Biochemist: The target is a transcription activator effector binding protein from Flavobacteriaceae, possibly a single domain of it: MGNLVSVTPEIKELEPKILVGIKKEVSVLTMDNVTHWKNFVSRKDEIVNQIKGEYYSVQDYGKEYSFVNFNPAATFNKWAAIAVTNAEQVPNGMQVLELKGGLYAVFLYQGMAKDFSTAFQYIFTEWLPKTGYQLDQRPHFEFLDDRYLGAANPDSVEEIWIPIKNKKH

The starting nanobody, numbered sequentially, is: QVQLVESGGGLVQAGGSLRLSCAASGYTFSIFWMGWYRQAPGKERELVAGIVRINGNTYYADSVKGRFTISRDNAKNTVYLQMNSLKPEDTAVYYCAAVKDPGYGSVYWGQGTQVTVSS

Backbone model:
Amino acid sequence: MGNLVSVTPEIKELEPKILVGIKKEVSVLTMDNVTHWKNFVSRKDEIVNQIKGEYYSVQDYGKEYSFVNFNPAATFNKWAAIAVTNAEQVPNGMQVLELKGGLYAVFLYQGMAKDFSTAFQYIFTEWLPKTGYQLDQRPHFEFLDDRYLGAANPDSVEEIWIPIKNKKH
Amino acid sequence: QVQLVESGGGLVQAGGSLRLSCAASGYTFSIFWMGWYRQAPGKERELVAGIVRINGNTYYADSVKGRFTISRDNAKNTVYLQMNSLKPEDTAVYYCAAVKDPGYGSVYWGQGTQVTVSS
């Protein structure tokens, strides 16, 4: 189960949110998260309506993206973003992402970024298949606040938010 | 960190077979997916086959379906590519790849092994 604080997530309803950030279409083969976040962080103070300390690392997957039938060349939109009170002023080269809200499974991850994949594997291959839930077609994200102490700090904490819906027929 | 070492390449006549191996070492329990890419001279590297670590689900490029089989030995952190009915167009450097994290995109590459199929 990796570095998850609990193997059982909290099931939460997300209120709608507005994010501003840098979007990049990537695949696993083309992704460079370090550069992406460095570029965003260097410009975050341009965002005047930011809700300080509410950072979002977003994976906006397409309909055909599959963790079960994984294809590393498949693309999705990756975001480095921060919450805002309104999107009336958006810096050049940044875009708006509206999180519509809804039902999520929320896991706490504590550890270094290099170990994150074990938590991810548990969630999608052990936890999710054994529940009455399925993935919903909404962005996945990690929420980072002042508990996040950097990628190399084993005490760093982040929230993993997985969009879910009931398996109903 | 993950290190990947390929073996099993070589020269083979058309219609023949080869079996490639890729052994992963280092921080291997974090590997989500392993697979094989190939690159022919003057062409871009292309995905040939892949396998998900824990459920064994596989992917194959259309050009190799029915001829190539990927398999995995989890205890040895090794993946294999059995290549049957080889054609001259299969001639390429074959690279092993590993993905730690589909959300974060950490891809590791081996150094490659040459496969040459003579007509």

Structural biologist: Every structure and every effect on binding here is computed, not measured.

Biochemist: Take Y59Q with Y104V. The binder's Y59, in CDR2, grazes target F70 and N71, while Y104, in CDR3, rests on target F116. Does the pair improve or worsen binding?

Structural biologist: Neither; the prediction looks neutral, so we keep the starting design. The glutamine meets target N71, and the valine still reaches F116, adding a backbone hydrogen bond to target N33. Touching F116 apparently needs no aromatic ring.

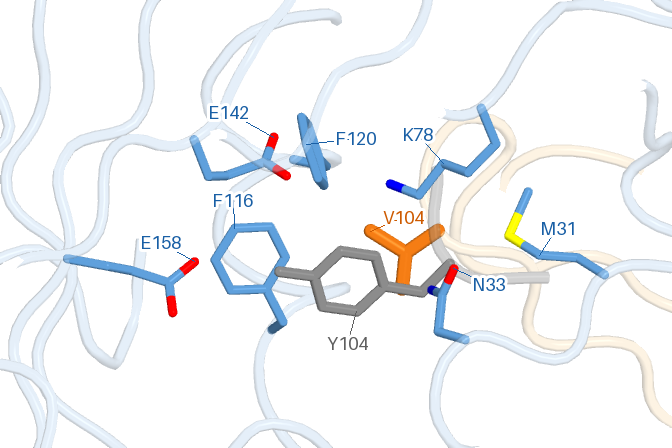
Y104V near target N33, F116 and E158, with the old side chain gray, the new one orange and target residues blue. Here and below, any dashes link polar atoms that lie close in one sampled model; the discussion ignores those that don't recur across predictions.

Biochemist: In CDR3, D101 lies against target S117, and G103 skims target M31, Q59, Y61 and F76. Is the D101K, G103A variant worth pursuing?

Structural biologist: No, it is predicted to bind worse. No reliable pose emerges, so I cannot trace the loss to the charge reversal or the added methyl.

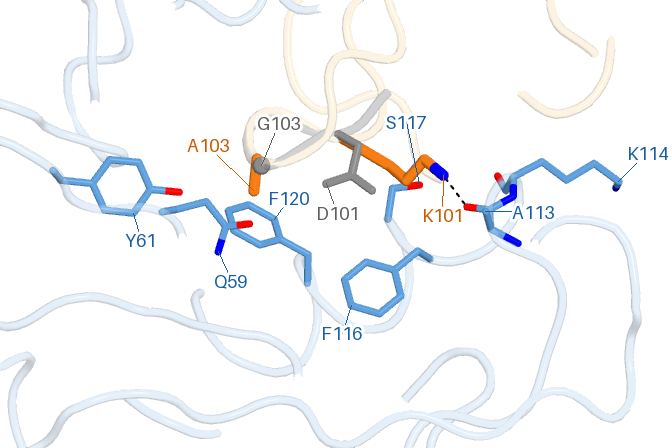
D101K and G103A with target Q59, Y61, F116 and S117.

Biochemist: How would you characterise the impact of F29V with G103I on the bound state? The binder's F29, in CDR1, sits on target T118, and G103 makes only those glancing contacts.

Structural biologist: The modelled complex is greatly stabilised, making this the best design so far. V29 only brushes the target, but I103 nestles against target Q59, F116 and F120, and its backbone hydrogen-bonds to N33. Binder F32 and D101 also reach F120. Isoleucine plausibly fills a largely aromatic hollow that glycine leaves empty, though the substitutions share the credit.

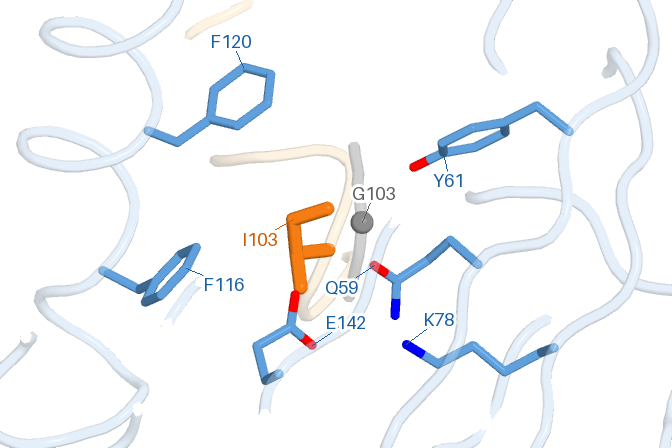
G103I among target Q59, Y61, F116 and F120.

Biochemist: I54, in CDR2, contacts target T125, and K100, in CDR3, hydrogen-bonds to the backbone of target K114. Weaker or stronger with I54F and K100T?

Structural biologist: Stronger, by prediction, and both are carried forward. F54 stays on T125, while T100 hardly engages the target. Nearby, binder V52 gains target F70, N55 bonds to the V68 backbone, and N57 bonds to N69, although I103 loses its bond to N33. Better seating of CDR2 may explain the gain, but neither substitution is isolated.

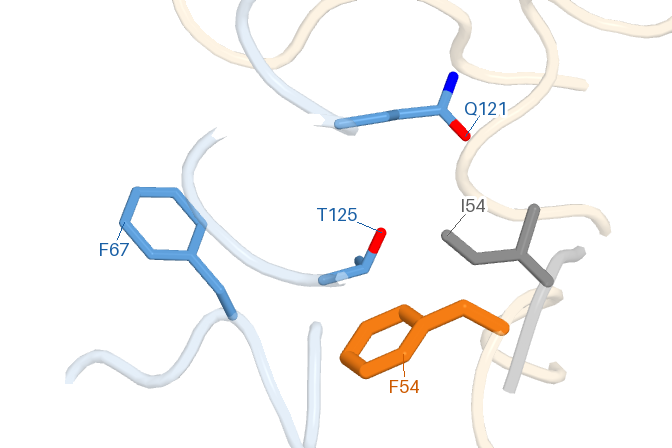
I54F beside target F67, Q121 and T125.

Biochemist: G105, in CDR3, lightly touches target V28 and M31. Can you tell me whether G105L helps or hurts?

Structural biologist: It hurts predicted binding badly. Leucine packs against target V28, M31 and F76, but binder P102 comes off target F70. The loop probably needs glycine's small size or backbone freedom here, and extra hydrophobic contact does not compensate.

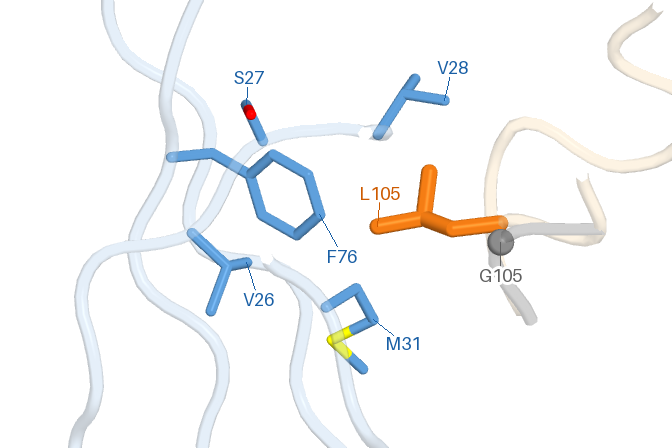
G105L next to target V28, M31 and F76.

Biochemist: Y27, in CDR1, leans on target T118, and N55, in CDR2, bonds to the target's V68 backbone. Is Y27S with N55Y worth pursuing?

Structural biologist: Not for binding; the prediction is about unchanged, and we keep neither. S27 has no lasting contact, while Y55 covers target F67, V68 and T125 and hydrogen-bonds to the F124 backbone. A gain at one site may offset a loss at the other.

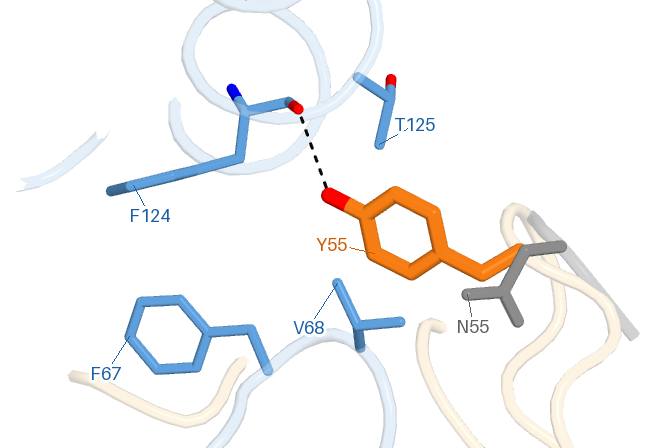
N55Y with target F67, V68, F124 and T125.

Biochemist: What do I31T and V52Y do to the bound state? The binder's I31, in CDR1, is just within reach of target Q121, and V52, in CDR2, presses on target F70.

Structural biologist: They destabilise it severely in the prediction, leaving no dependable pose. Tyrosine might be too large beside F70, but that is conjecture, and I31T could contribute.

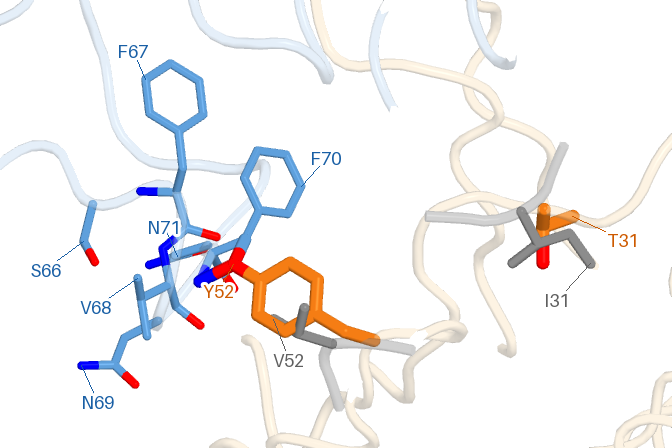
V52Y and I31T near target F67, V68, N69 and F70.

Biochemist: In CDR1, Y27 contacts target T118, and W33 lies across target F70 and P72. Is the binder weaker or stronger with Y27W and W33V?

Structural biologist: Much weaker, as modelled. W27 shifts to target D115, and binder D101 loses target F116 and S117. V33 still touches F70 and P72, but presumably covers them less well than tryptophan's broad ring. Either substitution could be responsible.

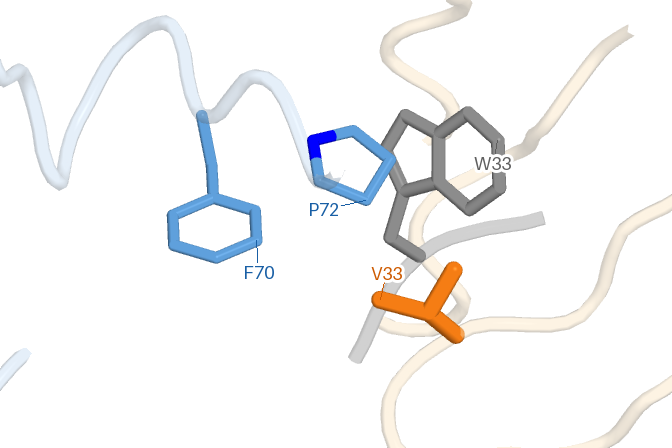
W33V against target F70 and P72.

Biochemist: In CDR3, D101 now meets target F116 and S117, while G105 skirts target V28 and M31. Do D101S and G105V improve or worsen binding?

Structural biologist: They are expected to worsen it greatly. S101 retains only S117, V105 packs against V28 and M31, and binder Y104 loses target A113. This fits the idea that position 105 tolerates bulk poorly, though serine may also cost something.

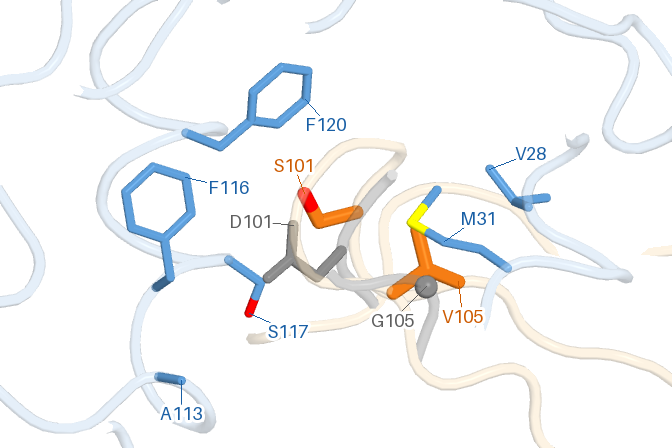
D101S and G105V with target V28, M31, F116 and S117.

Biochemist: Is F54Q with D101T worth pursuing? The binder's F54 rests on target T125, and D101 on target F116 and S117.

Structural biologist: No, predicted binding is far worse. Q54 keeps T125, but T101 makes only faint contact. Binder F32, V52 and N55 lose target F67, F70 and V68 respectively, suggesting a looser hold on that target loop. Every replacement of D101 fares poorly, but always alongside another substitution.

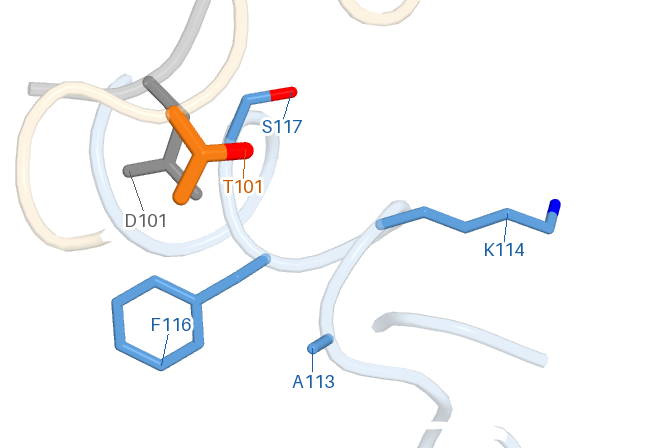
D101T near target A113, F116 and S117.

Biochemist: The binder's Y104 now packs on target A113 and F116, hydrogen-bonds to E158, and bonds to N33 through its backbone. How does Y104R affect the bound state?

Structural biologist: It is predicted to stabilise it, and this becomes the best design so far. Arginine preserves the packing and backbone bond while forming a salt bridge with target E158. Its long chain can lie along the hydrophobic surface and deliver a positive charge to the carboxylate, which likely explains the gain.

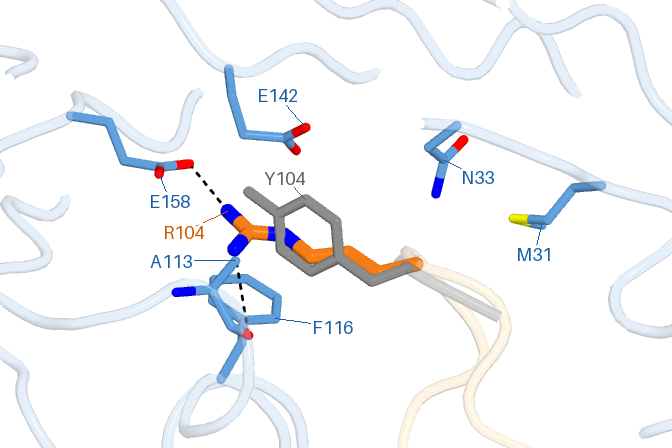
Y104R with target N33, A113, F116 and E158.

Biochemist: F32, in CDR1, contacts target F67, F70 and F120, and R104 has that salt bridge. Weaker or stronger with F32I and R104K?

Structural biologist: Weaker, according to the prediction. Lysine keeps arginine's contacts, including the bridge, whereas I32 touches target F120 and Q121 but leaves F67 and F70. Lost aromatic packing is a plausible cause, though lysine may also be a poorer partner for E158.

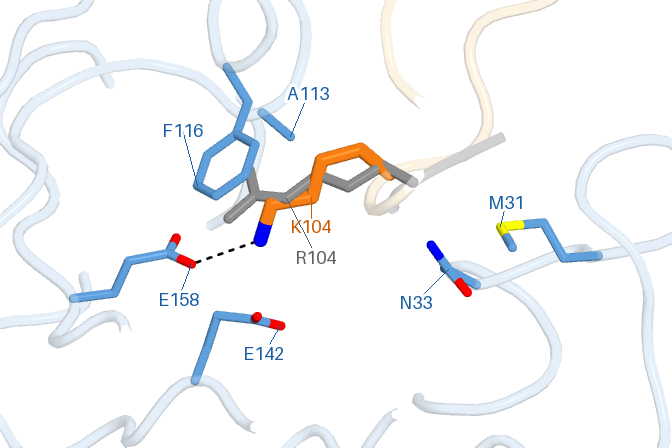
R104K with target N33, A113, F116 and E158.

Biochemist: Binder F32 and P102, in CDR3, both touch target F67, F70 and F120. Do F32L and P102Y improve or worsen binding?

Structural biologist: Neither; computed binding is similar, so the best design so far stands. L32 sits on target S117, F120 and Q121, and Y102 contacts the same phenylalanines as proline. Its ring may make up for the one removed at position 32.

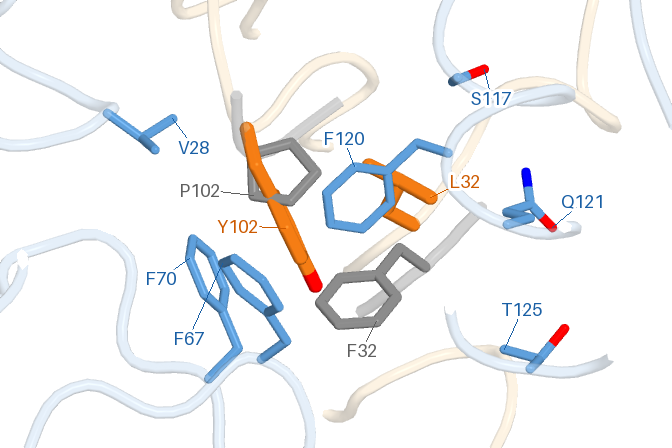
P102Y and F32L among target F67, F70, F120 and Q121.

Biochemist: The binder's N55 hydrogen-bonds to the backbone of target V68. Is the N55D variant worth pursuing?

Structural biologist: No, it is predicted to bind far worse. Aspartate scarcely reaches V68, binder F54 loses its contact there, and R104 loses its bond to target N33. Asparagine probably donates to a backbone carbonyl, which a charged aspartate cannot do. Tyrosine, tolerated in the earlier pair, can donate and pack.

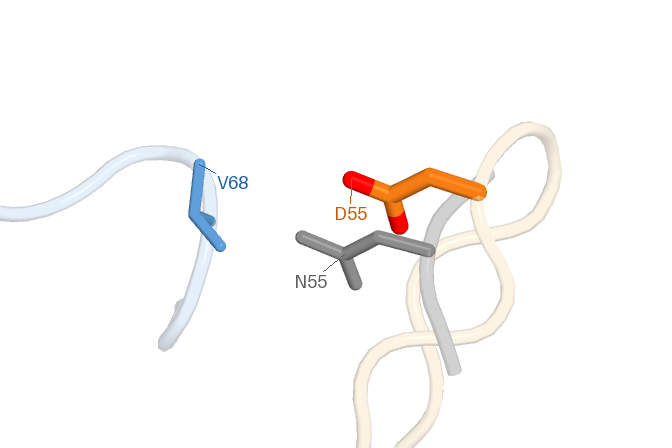
N55D beside target V68.

Biochemist: How would you characterise the impact of N55T with I103G? N55 holds that same backbone, and I103 lies against target Q59, F67, F116 and F120.

Structural biologist: The modelled complex is strongly destabilised. T55 only grazes target V68, and G103 returns to glancing contacts. Losing the hydrogen bond and emptying the hollow probably both matter, but their effects cannot be separated.

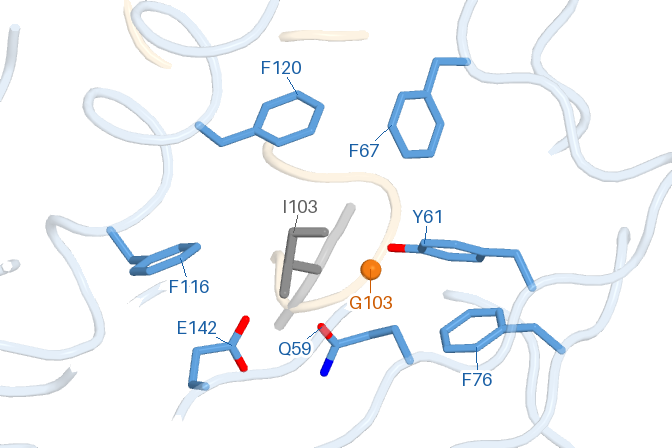
I103G among target Q59, F67, F116 and F120.

Biochemist: Which design comes out best overall?

Structural biologist: The one carrying F29V, I54F, K100T, G103I and Y104R, with a confidently modelled interface and far better predicted binding than the start: QVQLVESGGGLVQAGGSLRLSCAASGYTVSIFWMGWYRQAPGKERELVAGIVRFNGNTYYADSVKGRFTISRDNAKNTVYLQMNSLKPEDTAVYYCAAVTDPIRGSVYWGQGTQVTVSS

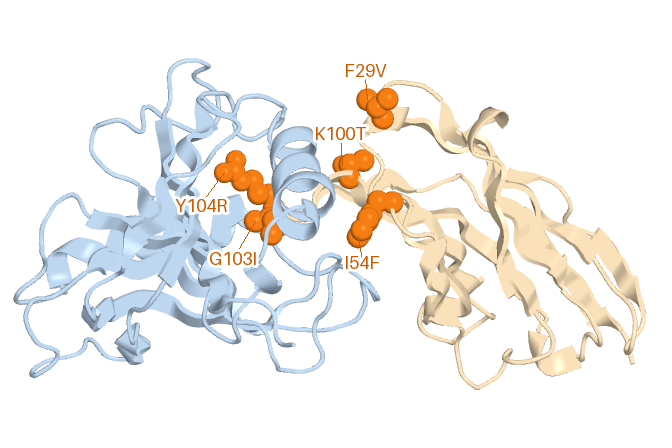
The whole final complex, with the target pale blue, the binder pale orange and side chains that differ from the start as orange spheres.

Biochemist: What does this target want from a binder?

Structural biologist: The predictions favour hydrophobic coverage of target F67, F70, F116 and F120, supplied by binder F32, W33, V52, P102 and I103, with F54 against target V68 and T125. Around that core, they favour a hydrogen-bond donor at binder position 55 that reaches the target backbone, and arginine at 104 to pair with target E158.

The clearest things to avoid are bulk at binder position 105 and aspartate at 55. Paired substitutions also argue, less firmly, against replacing D101, enlarging V52, or shrinking W33 or I103.